The target is the co-chaperonin GroES from an uncultured virus.

Target sequence: MQAINFYLIVEKIKSAPSVVGGLELTESQNKDVRYLKGKVVSVGSEVIGICEDDIVWYDKHAGNGIDIDNKLYKVIKNTDVVIVE

Starting nanobody, numbered sequentially along the chain: DVQLQASGGGSVQAGGSLRLSCVASQNISDFRSVGWYRQVPGSQRERVALIEGDIIRYAGSVEGRFTISRDNAKNSIYLQMNNLKPEDSAVYYCRARGPGPYWGQGTQVTVSS

Modelled complex:
Amino acid sequence: MQAINFYLIVEKIKSAPSVVGGLELTESQNKDVRYLKGKVVSVGSEVIGICEDDIVWYDKHAGNGIDIDNKLYKVIKNTDVVIVE
Amino acid sequence: DVQLQASGGGSVQAGGSLRLSCVASQNISDFRSVGWYRQVPGSQRERVALIEGDIIRYAGSVEGRFTISRDNAKNSIYLQMNNLKPEDSAVYYCRARGPGPYWGQGTQVTVSS
């Protein structure tokens, strides 16, 4: 599969649980976490500064999920990425 | 059908150098990206170095020691590995990305302490 235009296909990377006050917290309990970590699967031809296999942080509210070959991906735009590691 | 042939692996002492070469069966300028990955038994294959357009990426553990380059006239991709460490021991694979990924068969690098 190949993203086009300014789109990116990313695969979410699950975060490790955090510990606050000796208690383990899941992602759903971390109310201030807006950005998610993902691995770039495919990069549109007009995207600059982001490469396939990069680790990125993106807005969790951005884009939409897509199911390709029974695997869930997220389709976002280059502008939805805030950090490239 | 695209074929990649990697070579240049071998055994060296820590602090030594090796140069890996990968020859493609077609123009490497036709690929979106070219690069080198490595795999230690029991681990996932990891990106070592990548060229995509004008962008070059290195794994943090090799930055400053390894240099990726390409020669479009020779359809070749190189990895210059300096100041080698035992942790660099792995099978190294060249990769080209077109519609899908194309992989070389790998070349073993072994670094003795």
């Amino acid at each position: 599969m190949q993203a086009i235009n300014f789109y990116l296909i990313v695969e979410k990377i699950k975060s490790a649980p955090s510990v606050v006050g000796g208690l383990e917290l899941t992602e759903s309990q971390n109310k201030d976490v807006r950005y998610l970590k993902g691995k770039v699967v495919s990069v549109g031809s007009e995207v600059i500064g982001i490469c396939e296999d990069d680790i990125v942080w993106y807005d969790k509210h951005a884009g939409n999920g897509i199911d390709i070959d029974n695997k869930l991906y997220k389709v976002i735009k280059n502008t939805d990425v805030v950090i490239v590691e | 059908d695209v074929q990649l042939q990697a070579s240049g692996g071998g055994s060296v002492q820590a602090g030594g150098s090796l140069r890996l070469s990968c020859v493609a069966s077609q123009n490497i300028s036709d690929f979106r990206s070219v690069g080198w990955y490595r795999q230690v038994p029991g681990s996932q294959r990891e990106r070592v170095a990548l060229i995509e357009g004008d962008i070059i990426r290195y794994a943090g553990s090799v930055e400053g020691r390894f240099t990726i380059s390409r020669d479009n006239a020779k359809n070749s991709i190189y990895l210059q590995m300096n100041n080698l460490k035992p942790e660099d021991s792995a099978v190294y694979y060249c990769r080209a990305r077109g519609p899908g990924p194309y992989w070389g068969q790998g070349t073993q690098v072994t670094v003795s302490s």

All structures and outcomes here are computed predictions, not laboratory measurements.

## Positions 52 and 99

What does E52Q/P99Q do to the starting nanobody? The mutant scores above it and becomes the working design. In CDR2, the binder's Glu52 only rested against target Cys51. Gln52 keeps that contact and hydrogen-bonds to the backbone of target Ile50 and Glu52. In CDR3, Gln99 makes a backbone hydrogen bond with target Met1, where proline had no lasting contact. Binder Ser33 also gains a hydrogen bond to target Glu52, while binder Arg32 leaves target Val43. Removing a negative charge beside an acidic loop plausibly helps, though either change could be responsible.

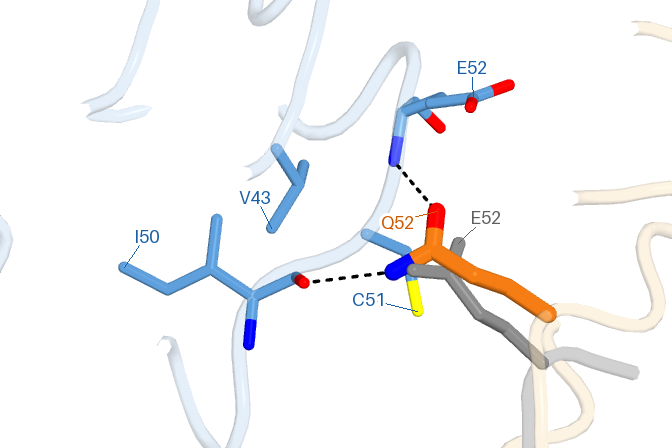
E52Q near target Val43, Ile50, Cys51 and Glu52, with the old side chain gray, the new one orange and target residues blue. These views use one predicted model apiece and draw its polar contacts as dashes; the discussion ignores those that don't recur across predictions.

## Position 97

Can CDR3 give up an arginine through R97N? This mutant scores above the working design and replaces it. Arg97 lay against target Glu52 and formed a salt bridge with it, whereas Asn97 offers that residue a hydrogen bond. A short, neutral side chain may simply fit better here, so a salt bridge is not automatically the best option.

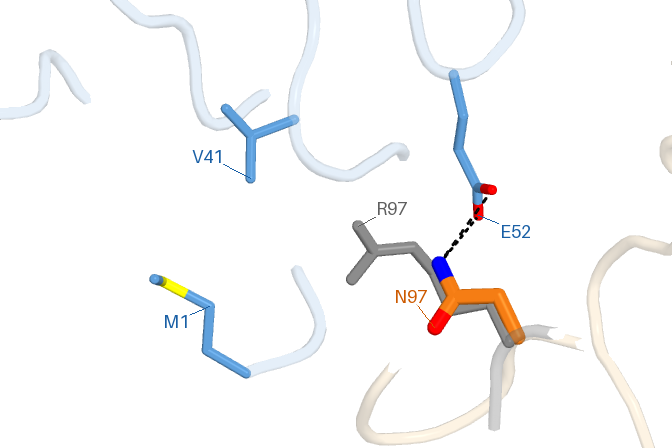
R97N with target Met1, Val41 and Glu52.

## Positions 33 and 97

How does S33Y/N97T fare? It scores far below the working design. Ser33 in CDR1 and Asn97 in CDR3 both hydrogen-bonded to target Glu52, and with the two replaced, the nanobody has no reliably predicted placement. Tyrosine may be too bulky for the serine's space, or threonine too short to stand in for asparagine.

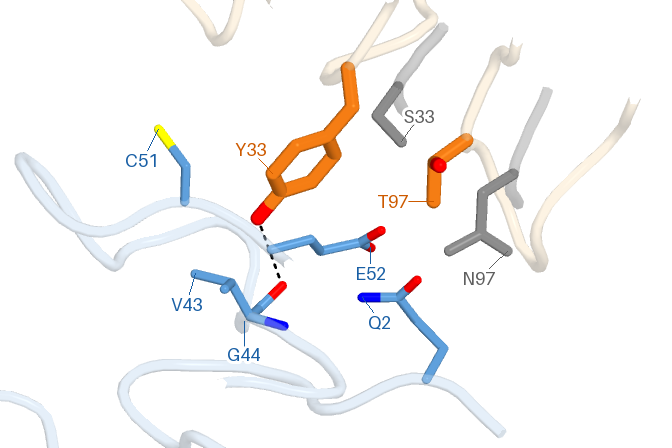
S33Y/N97T with target Gln2, Val43, Gly44, Cys51 and Glu52.

## Positions 55 and 98

What follows from I55A/G98T? The mutant scores above the working design, and both changes are kept. Ile55 in CDR2 leaned on target Gly49 and Cys51, while Ala55 only grazes Cys51. Thr98 in CDR3 brushes target Gln2, as glycine did. Binder Asn97 settles against target Glu52, and binder Arg95 loses a salt bridge to target Asp53. These contacts do not readily explain the gain.

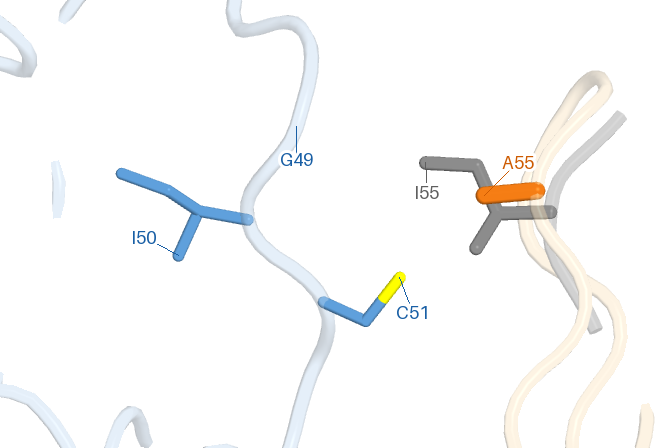
I55A with target Gly49, Ile50 and Cys51.

## Positions 52 and 101

Is there room for two new charges, Q52R/P101D? This mutant scores above the working design and takes its place. Like the glutamine, binder Arg52 lies against target Val43 and Cys51. Its hydrogen bonds move to the backbone of Val43 and Gly44, and it rests on target Glu52 and forms a salt bridge with it. Binder Arg95 switches its salt bridge from target Glu52 to Asp53.

Asp101 in CDR3 replaces a proline that had no stable contact and puts a negative charge near target Glu52, which is normally unfavorable. The arginine therefore looks the likelier source of the gain, although neither change is tested alone.

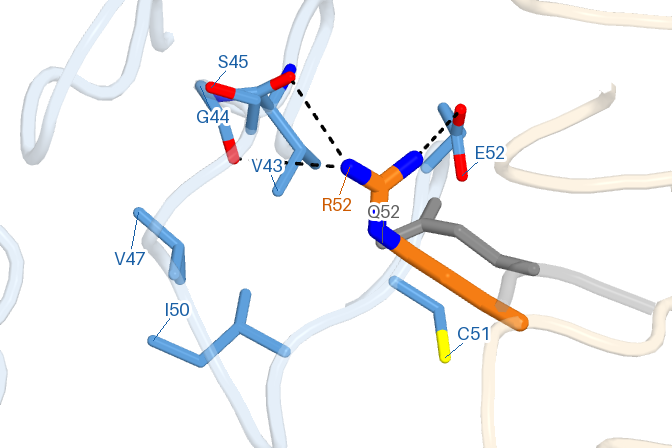
Q52R with target Val43, Gly44, Cys51 and Glu52.

## Positions 52 and 99 revisited

What if R52E/Q99P restores two starting residues? The result scores far below the working design. No dependable arrangement of the complex emerges. Gln99 was only skimming target Gln2, but binder Arg52 made extensive contacts, and a glutamate there would probably repel target Glu52. The starting nanobody accommodated both residues, so their cost seems to depend on the changes made since.

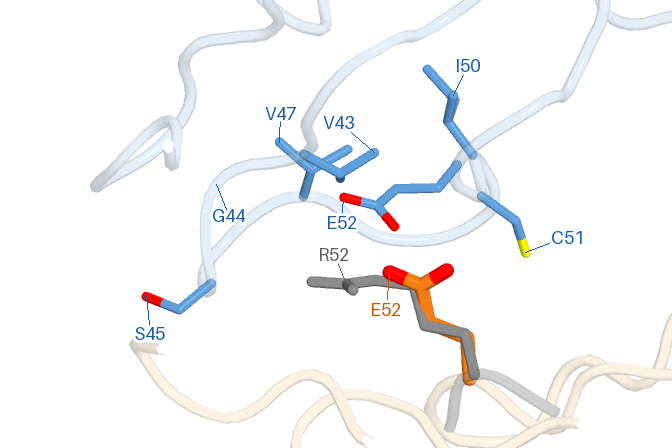
R52E with target Val43, Gly44, Cys51 and Glu52.

## Position 57

Does it matter which positive residue CDR2 carries, as in R57K? This mutant scores far below the working design. Lys57 preserves the contact with target Cys51 and the salt bridge to Asp54, but loses arginine's hydrogen bond to the Gly49 backbone. Binder Arg52 also stops resting on target Glu52. Charge alone appears insufficient: arginine's broad, branched tip can serve an acid and a backbone oxygen together, which is harder for lysine's single amino group.

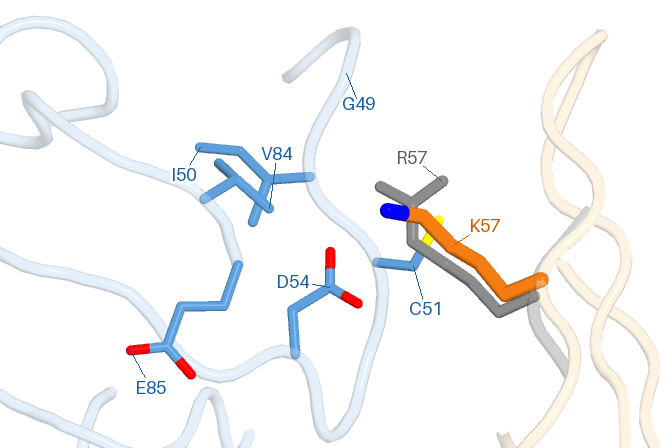
R57K with target Gly49, Cys51 and Asp54.

## Positions 32 and 52

What comes of replacing two arginines with R32A/R52N? The mutant scores far below the working design. Ala32 in CDR1 still touches target Ser45. Binder Asn52, however, gives up the arginine's salt bridge and its hold on target Val43 and Gly44, instead hydrogen-bonding to the backbone of Val47, Gly49 and Ile50. The nanobody shifts, and its Ser33 and framework Tyr37 lose their hydrogen bonds to target Glu52 and Asp53, respectively. New contacts form, including one from Tyr37 to target Glu52, but apparently do not compensate.

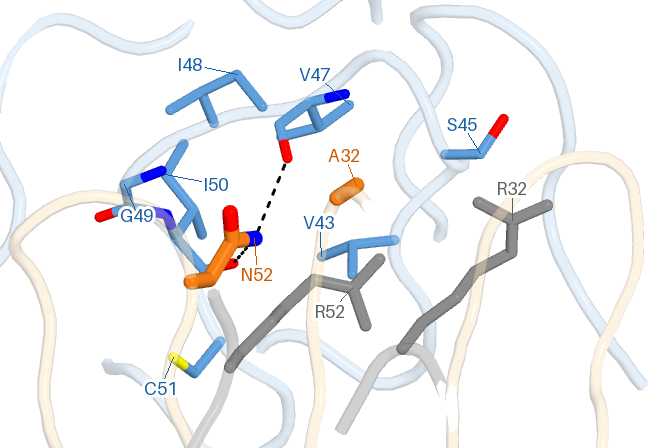
R52N/R32A with target Val43, Ser45, Val47, Gly49 and Ile50.

## Positions 57 and 100

How does the lysine do with a CDR3 partner, in R57K/G100N? The pair scores far below the working design. Lys57 again keeps target Cys51 and Asp54 while missing the Gly49 backbone. Asn100 makes no persistent contact, where glycine grazed target Gln2. Binder Asp101 is no longer close to target Glu52, but any relief from repulsion seems outweighed. The lysine alone could account for the drop.

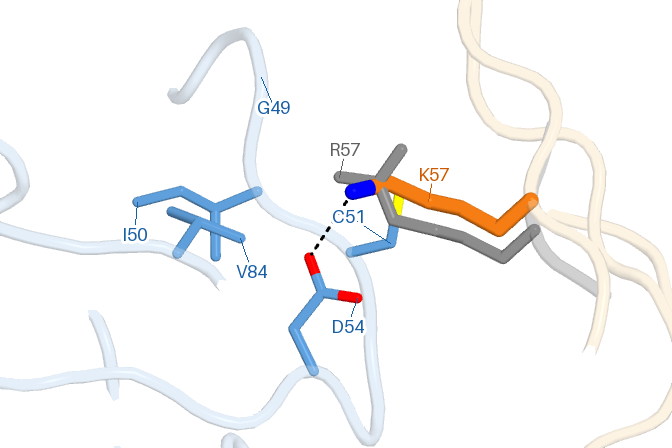
R57K with target Gly49, Ile50, Cys51 and Asp54.

## Positions 95 and 97

What happens to CDR3 under R95K/N97V? The mutant scores below the working design. Arg95 lay against target Glu52 and formed a salt bridge with Asp53, whereas Lys95 hardly reaches Asp53. Asn97, which by this stage hydrogen-bonds to target Gln2, becomes a valine that only brushes Gln2 and Glu52. Binder Arg52 also loses its packing against target Glu52. Either lost polar link could contribute.

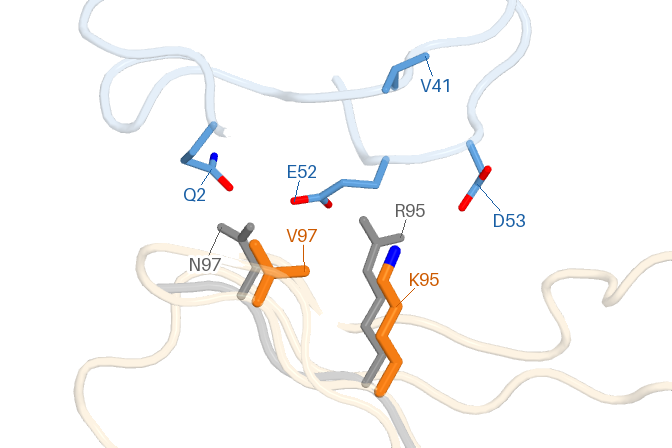
R95K/N97V with target Gln2, Val41, Glu52 and Asp53.

## Positions 33 and 100

Where does S33F/G100P land? It scores far below the working design. Phe33 lies against target Glu52 but has no hydroxyl to supply serine's hydrogen bond. Pro100 loses glycine's light touch on target Gln2. Binder Arg32 and Gln99 settle against Gln2, while Asn97 loses its hydrogen bond there. Both mutants with an aromatic residue at 33 do poorly, suggesting a preference for something small and polar, though each carries a second change.

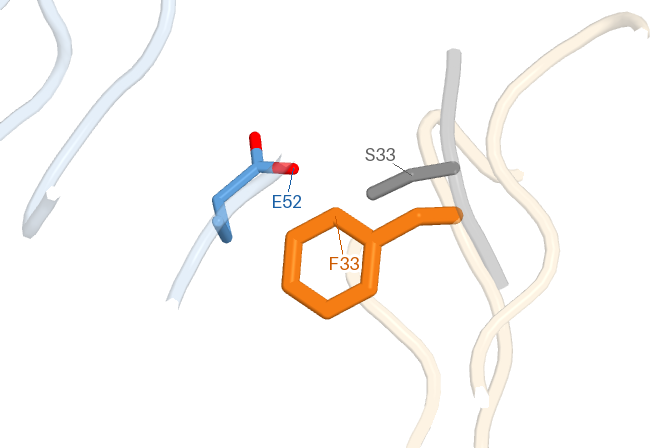
S33F beside target Glu52.

## Position 100

What does G100F do by itself? It scores below the working design. The phenylalanine finds no steady partner, and the faint contact with target Gln2 disappears. Binder Arg95 moves its salt bridge from target Asp53 to Glu52, and binder Asp101 no longer sits near that glutamate. Glycine may allow a CDR3 shape that larger residues disturb.

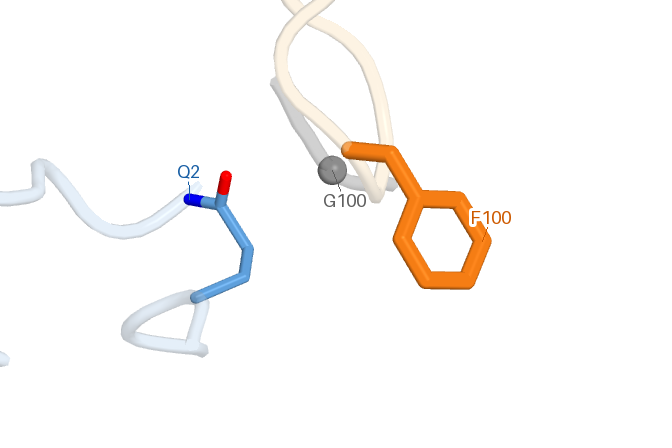
G100F near target Gln2.

## Positions 57 and 98

Does a glycine alongside the lysine, R57K/T98G, make a difference? This mutant scores far below the working design. Gly98 grazes target Gln2 just as threonine did, and Lys57 once more lacks the hydrogen bond to target Gly49. Binder Arg47 loses packing against target Asp53, as do binder Arg52 and Arg95 against target Glu52. The same missing bond in every Lys57 mutant strengthens the inference that it matters.

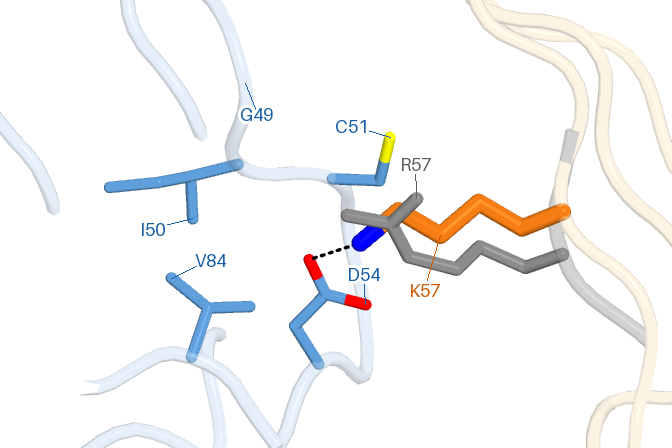
R57K with target Gly49, Cys51, Asp54 and Val84.

## Position 99

How much does Q99S matter? The mutant scores about level with the working design, which keeps its glutamine. Both side chains only skim target Gln2, so this CDR3 position seems indifferent to the choice between these polar residues.

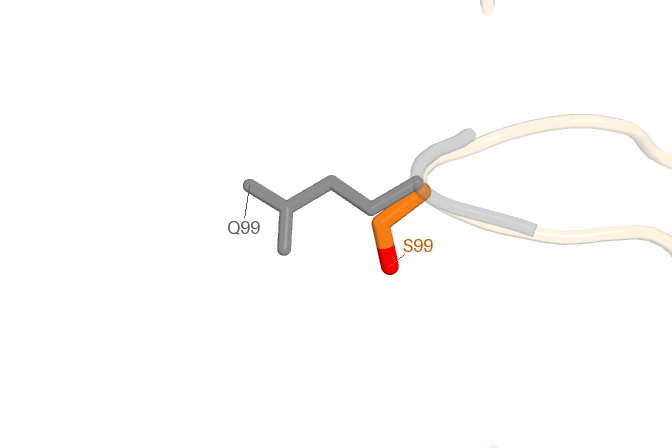
Q99S, with no target residue close enough to be drawn.

## Positions 32 and 33

What is the effect of R32K/S33R in CDR1? The mutant scores far below the working design. Arg32 rested on target Ser45 and Ser33 hydrogen-bonded to target Glu52, but the mutant cannot be placed with confidence. An arginine beside a glutamate sounds attractive, yet it may crowd a site already served by binder Arg52 and Arg95. Lys32 could also share the blame.

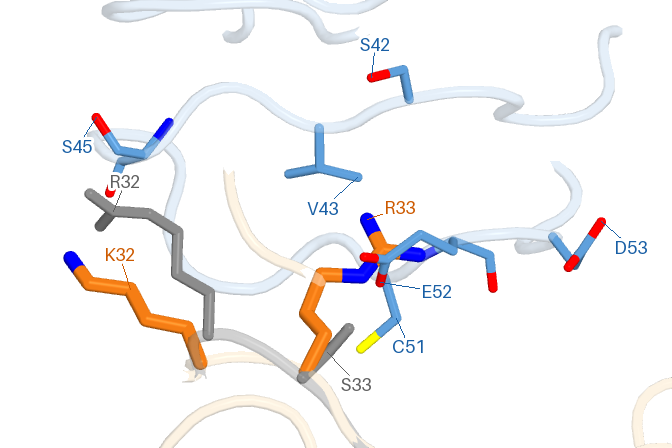
S33R/R32K laid onto the earlier design's pose, with target Val43, Ser45, Cys51 and Glu52.

## Positions 50 and 55

How does CDR2 respond to L50P/A55G? The pair scores far below the working design. Leu50 packed against target Cys51 and Ala55 lightly touched it, and without them the predicted placement becomes uncertain. Proline removes a backbone hydrogen-bond donor and glycine adds flexibility, so the changes may distort CDR2 as well as uncover the cysteine.

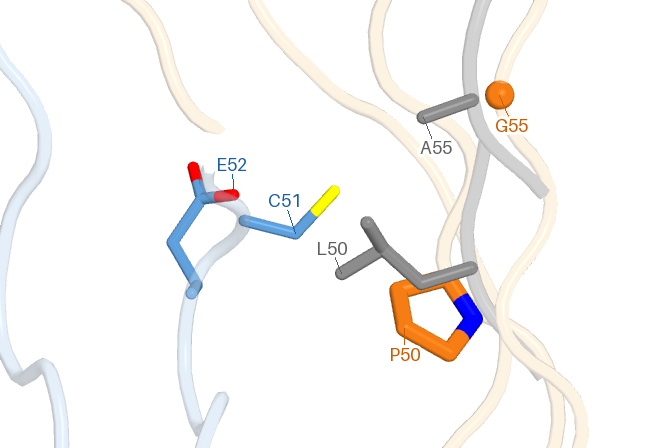
L50P/A55G laid onto the earlier design's pose, with target Cys51 and Glu52.

## Position 52

What does R52D do on its own? It scores far below the working design. No trustworthy binding arrangement is predicted. Aspartate cannot donate the arginine's hydrogen bonds to target Val43 and Gly44, and it would face target Glu52 with a like charge. This single change supports the idea that the acid was also the main problem in R52E/Q99P.

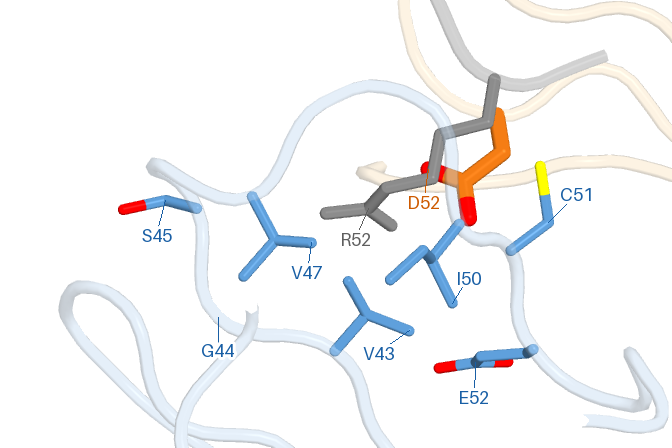
R52D with target Val43, Gly44, Cys51 and Glu52.

## What the target favors

The best design is the one reached with Q52R/P101D. It carries E52R/I55A/R97N/G98T/P99Q/P101D relative to the starting nanobody, scores far above it and has a confidently predicted interface.

Its sequence: DVQLQASGGGSVQAGGSLRLSCVASQNISDFRSVGWYRQVPGSQRERVALIRGDAIRYAGSVEGRFTISRDNAKNSIYLQMNNLKPEDSAVYYCRANTQGDYWGQGTQVTVSS

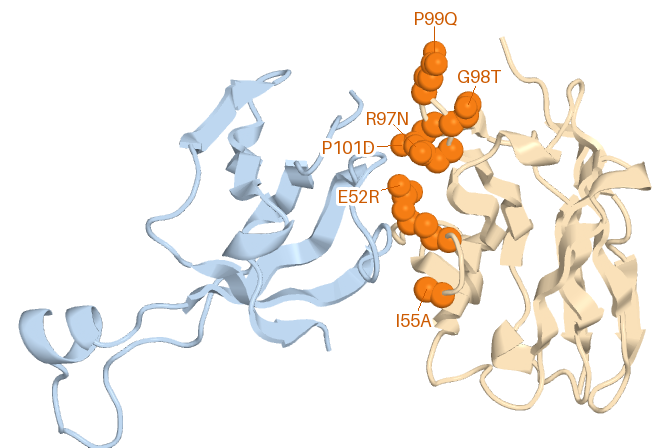
The whole final complex, with the target pale blue, the binder pale orange and side chains that differ from the start as orange spheres.

The predictions favor a binder that meets the target's acidic run of Glu52, Asp53 and Asp54 with arginines, while also hydrogen-bonding to the exposed backbone nearby. The strongest evidence is for binder Arg52, which links target Glu52 with Val43 and Gly44, and binder Arg57, which links target Asp54 with Gly49. Both also lie against target Cys51, as does the binder's hydrophobic Leu50. Binder Arg95 pairs with target Asp53. Framework Tyr37 and Arg47 engage Asp53 and Asp54, respectively, though neither is varied.

Around this core, the predictions favor small polar side chains on the binder, serine at 33 and asparagine at 97, along with glycine at 100. Alanine suffices at 55, and 99 accepts glutamine or serine. They disfavor an acid at binder position 52, lysine at 57 and phenylalanine at 100. Bulky residues at 33, lysine at 95 and proline at 50 also look best avoided, though that evidence comes only from paired changes.